The target is ecotin from Acinetobacter.

Target sequence: MKKVLILCLFSISVSAYANKSANDLNVYPEVKKDQNRNVILLDPKENEEDYRVLITASVEGMQDCNTKSRSAKYTKKLVEGMQYAYYEVGKLGNIITTLMGCSEMPKMGEIPINLNGNTILNYNSKLPIVVYASNGIKISSKIFKLEEIKKSKILND

Starting binder sequence: EDLEEVIYQLRRLYREQNRRFGADLEPILVYNDDTGIYNIVVYAKNAPEKLRRFFERYFVEIGRLPDGTIVYKRITRSGMEVVRQMQEFLRRN

Every structure and outcome described here is a computational prediction, and none has been measured.

The first variant carries the binder edit L29Y, and it ranks far worse than the starting design, which serves as the baseline. L29 lies in the binder's first strand, where it shares a backbone hydrogen bond with target T97 and rests against target T97 and L99. With tyrosine, the binder cannot be placed reliably on the target. The rigid ring may not fit where leucine does.

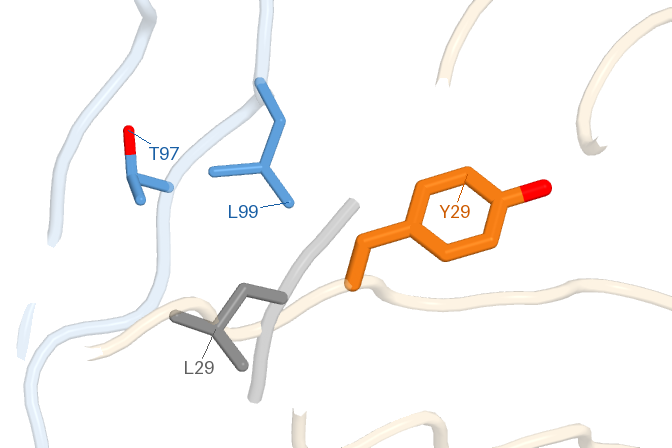
The binder edit L29Y, with the old side chain in gray, the new one in orange, and target T97 and L99 in blue. Here and below, any dashes link polar atoms that lie close in one sampled model; the text counts only contacts that most of the models share.

Y14M is computed to be strongly unfavorable. Y14, in the binder's first helix, lies against target L99, while the methionine variant yields no trustworthy arrangement of the complex. Methionine is also hydrophobic, so the loss suggests that the broad, flat shape of the ring matters here.

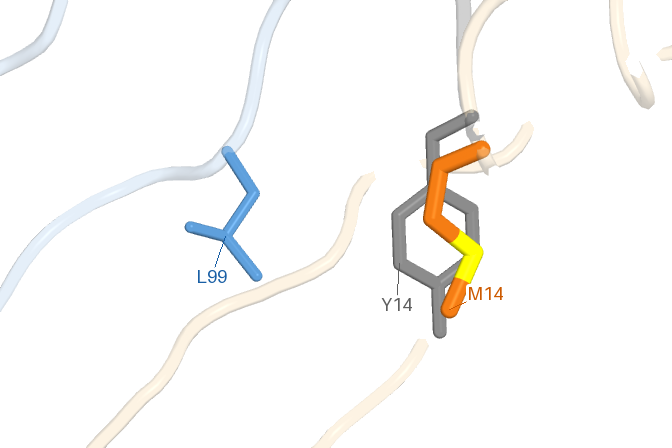
Binder Y14M beside target L99.

I28Y is inferior to the baseline by the score. I28, in the binder's first strand, only grazes target T97, T98 and L99, yet tyrosine leaves the docking uncertain. Such light contacts do not explain the result. One possibility is that isoleucine, with its branch close to the backbone, helps hold the strand in shape.

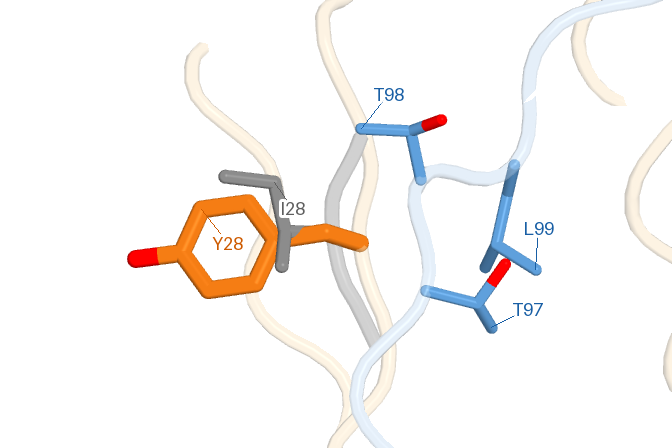
Binder I28Y with target T97, T98 and L99.

The P27Y variant ranks much worse. P27, in the same binder strand, both touches target L99 and forms a backbone hydrogen bond with it. No dependable binding geometry emerges for tyrosine. Proline's ring restricts the backbone, and losing that restraint may make the strand harder to align with the target.

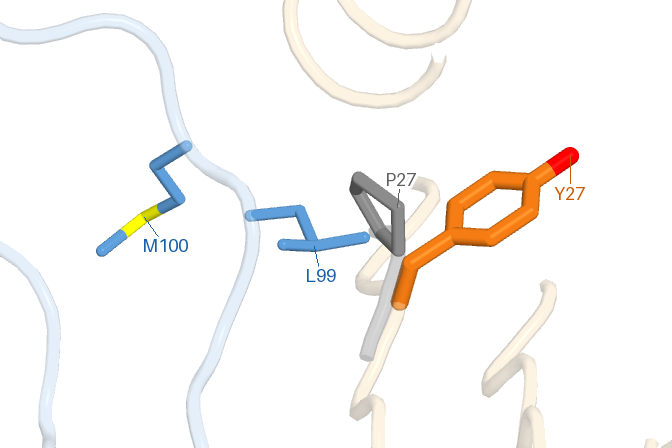
Binder P27Y near target L99 and M100.

L29M ranks about level with the baseline and is not carried forward. Methionine preserves the backbone hydrogen bond to target T97 and the contacts with target T97 and L99. A flexible, nonpolar chain of roughly leucine's size appears to be an adequate substitute where tyrosine is not.

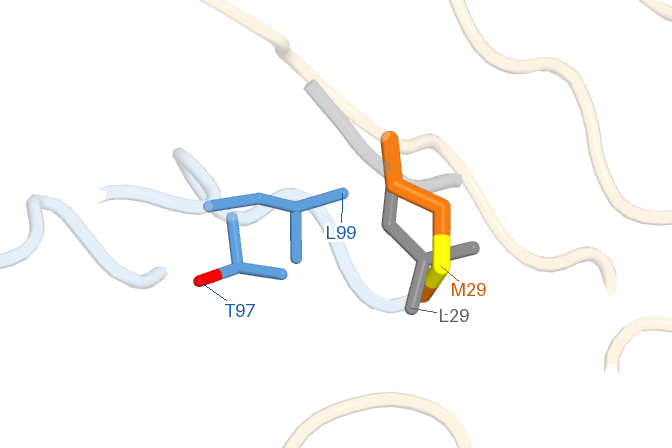
Binder L29M with target T97 and L99.

D33P is computed to be strongly favorable, and this variant becomes the baseline. In the loop after the binder's first strand, D33 forms a salt bridge with target R70. Proline gives up that pairing and sits against target G93 instead. Salt bridges exposed to water often contribute little, whereas glycine, lacking a side chain, lets a compact ring approach closely. That fit, or a stiffer binder loop, could account for the gain.

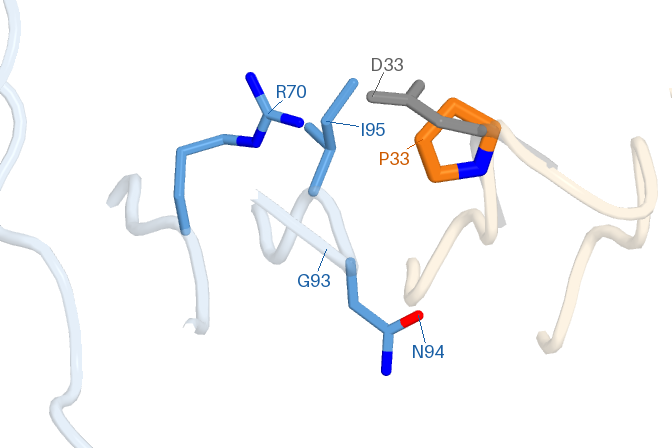
Binder D33P with target R70, G93, N94 and I95.

Against this new baseline, I7W is far inferior by the score. I7, in the binder's first helix, makes only glancing contact with target T97 and L99. Tryptophan presses against both and also reaches target K68. More contact is not necessarily better, and the large ring may crowd the region where the two backbones pair.

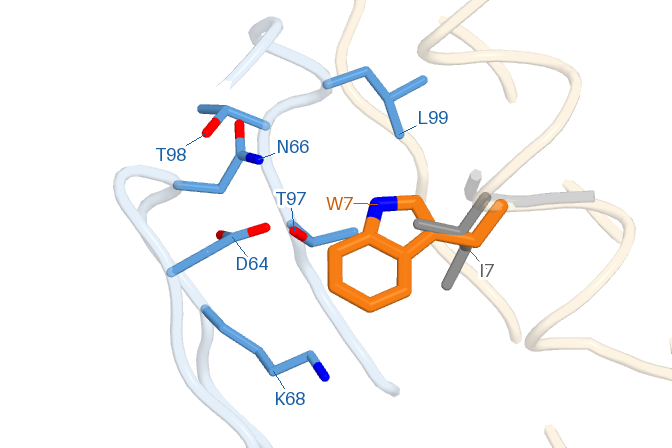
Binder I7W with target D64, N66, K68, T97, T98 and L99.

I7N ranks worse than the baseline. Asparagine makes fuller contact with target L99 than isoleucine does, but it brings a polar amide to a nonpolar side chain. Taken with the tryptophan result, this suggests that binder position 7 prefers a hydrophobic residue of moderate size.

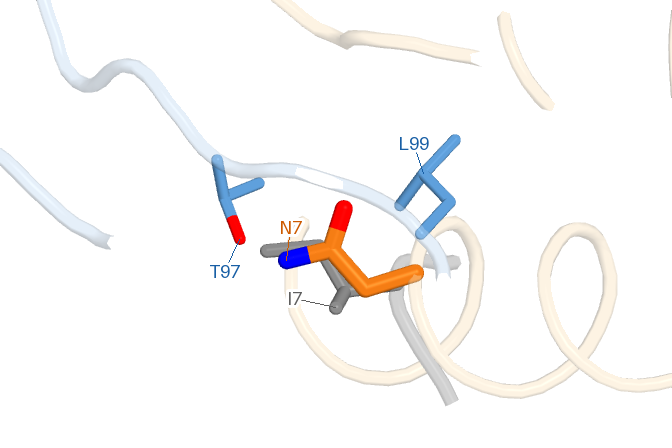
Binder I7N beside target T97 and L99.

The edit N32F is computed to be unfavorable. N32, at the end of the binder's first strand, just brushes target N94, and phenylalanine lies more fully against it. A polar asparagine probably offers the hydrophobic ring little in return.

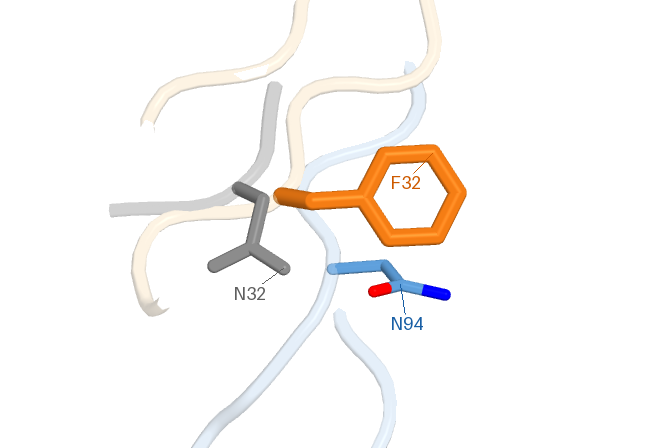
Binder N32F next to target N94.

With L10R, the design ranks far worse. L10, in the binder's first helix, contacts target L99, and arginine does too, so the partner is unchanged. The likely cost is chemical: a charged group that is normally surrounded by water now sits in the hydrophobic cluster around target L99.

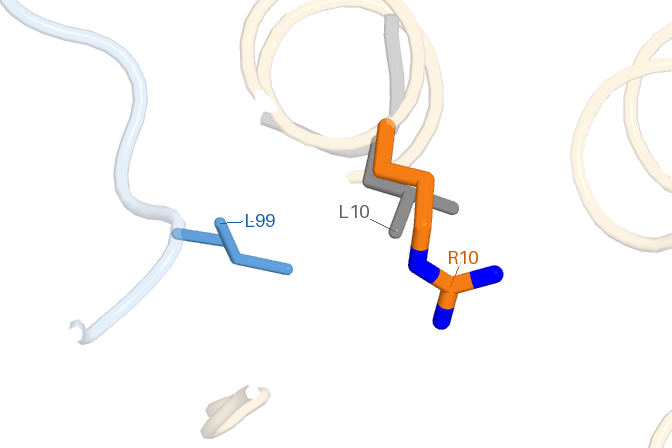
Binder L10R with target L99.

By the score, L29W is greatly inferior. Tryptophan retains the backbone hydrogen bond to target T97, still touches target T97 and L99, and extends to target I95. Both aromatic replacements at binder position 29 fare badly while methionine is neutral, which points to a space suited to a slimmer, aliphatic side chain.

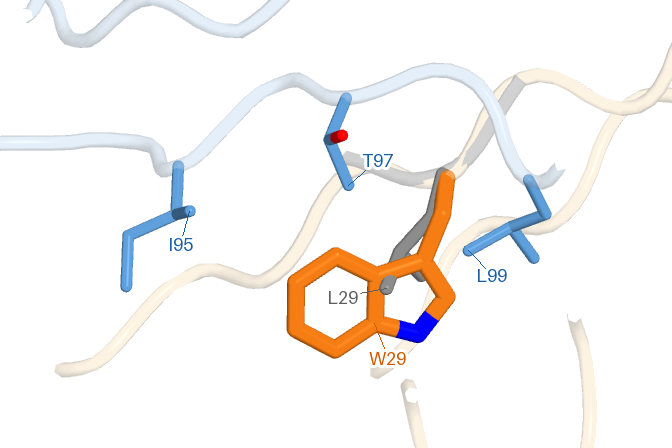
Binder L29W with target I95, T97 and L99.

P27K ranks worse than the baseline. Lysine keeps both the backbone hydrogen bond and the side-chain contact with target L99, so the contacts alone do not account for the drop. As with tyrosine, the missing proline ring is a plausible cause.

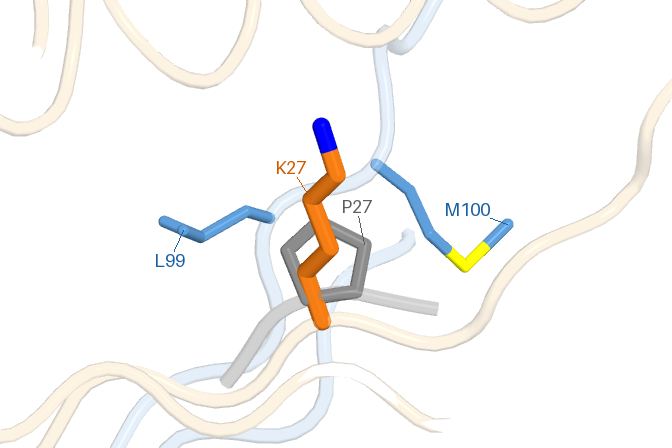
Binder P27K beside target L99 and M100.

R11K is superior by the score, and it joins D33P in the baseline. From the binder's first helix, R11 forms a salt bridge with target D64 and lies along target L99 and M100. Lysine does the same, since it also carries a positive charge at the end of a nonpolar stem. The unchanged partners leave the gain unexplained, though lysine's smaller tip may be easier to accommodate.

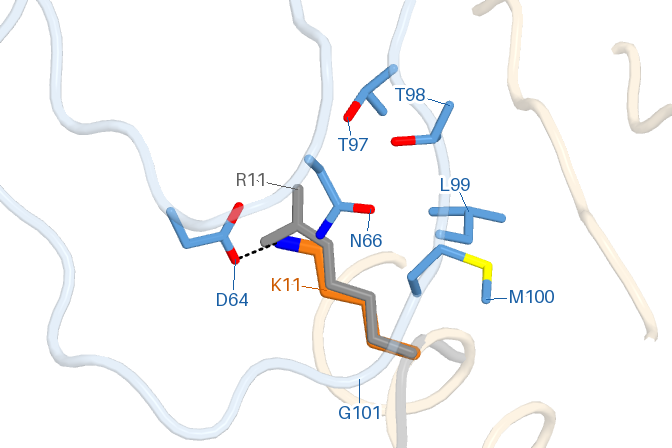
Binder R11K with target D64, N66 and T97 through G101.

L3M is computed to be roughly neutral, so the baseline keeps its leucine. L3, near the start of the binder's first helix, hardly reaches target I95. Methionine makes firmer contact with it, but that contact seems to add little.

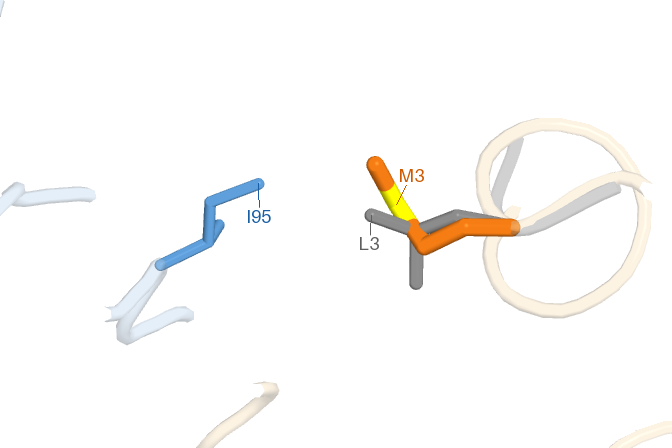
Binder L3M near target I95.

P27W is computed to be unfavorable. Tryptophan maintains the backbone hydrogen bond and the contact with target L99, and elsewhere binder Y14 gains a contact with target M100. The addition apparently does not make up for replacing proline.

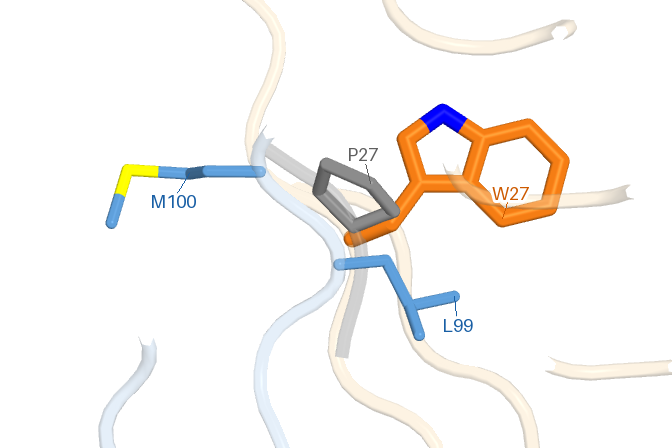
Binder P27W with target L99 and M100.

L3P leaves the ranking essentially unchanged and is not kept. Proline settles against target I95, which leucine only skims. Other contacts shift as well: binder E4 gains a salt bridge with target K68, binder I7 engages target T97 and L99, and binder K11 loses its contact with target M100. These changes may cancel, or each may matter little.

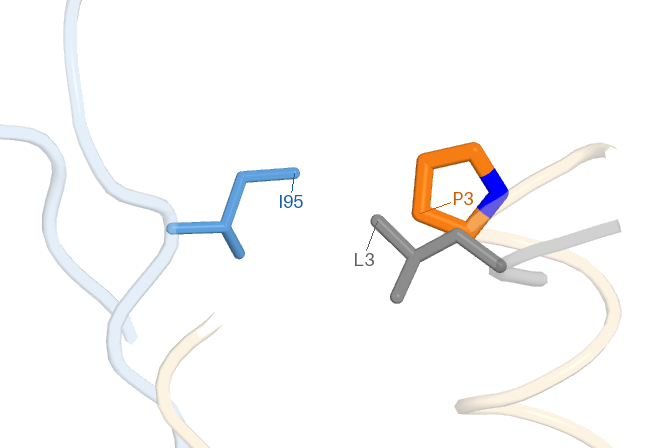
Binder L3P beside target I95.

The P27E variant is inferior by the score. Glutamate, like proline, touches target L99 and hydrogen-bonds to it through the backbone. Positive, negative and aromatic replacements all lose ground at binder position 27, which suggests a preference for proline's own shape and rigidity.

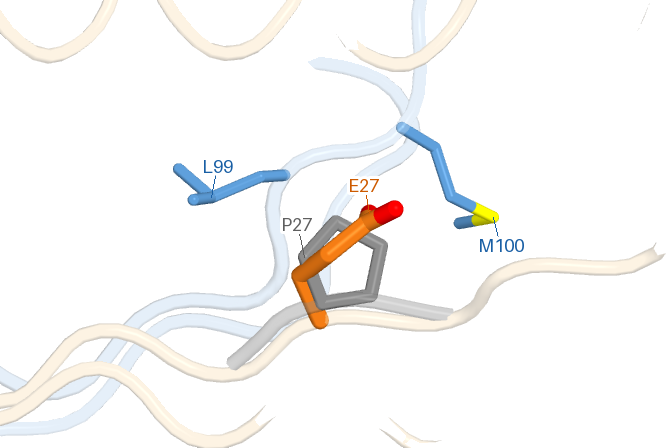
Binder P27E near target L99 and M100.

The best design overall is D33P/R11K. It ranks far better than the starting design, and its interface is predicted with confidence.

Final binder sequence: EDLEEVIYQLKRLYREQNRRFGADLEPILVYNPDTGIYNIVVYAKNAPEKLRRFFERYFVEIGRLPDGTIVYKRITRSGMEVVRQMQEFLRRN

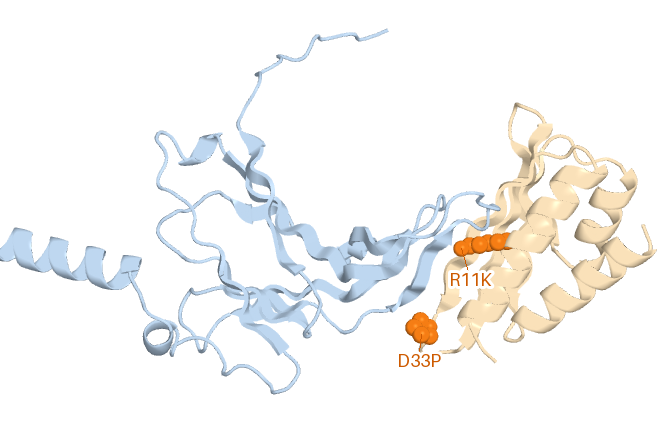
The whole final complex, with the target in pale blue, the binder in pale orange, and the side chains changed by D33P/R11K as orange spheres.

The predictions favor a binder that lays a strand along the target and surrounds target L99 with nonpolar surface. Binder P27, L29 and Y31 form backbone hydrogen bonds with target L99, T97 and I95, respectively, while binder L10, K11, Y14, P27 and L29 gather around target L99. Among the residues compared, the preferred choices on the binder are proline at 27, leucine or methionine at 29, leucine at 10, tyrosine at 14, and isoleucine at 7 and 28.

Around that core, the predictions favor lysine over arginine at binder position 11, paired with target D64, and proline over aspartate at binder position 33, against target G93. Binder position 3 tolerates both methionine and proline. In the final model, binder R15 also meets target G101, binder V30 meets target N94 and I96, and binder D34 forms a salt bridge with target K91, although no variant tests their importance.

The predictions disfavor bulky aromatic residues at binder positions 7, 27, 28, 29 and 32, and polar or charged replacements beside target L99 at binder positions 7, 10 and 27. Several of these edits add contacts and still rank worse, so a side chain's shape and chemistry appear to be better guides here than how much of the target it reaches.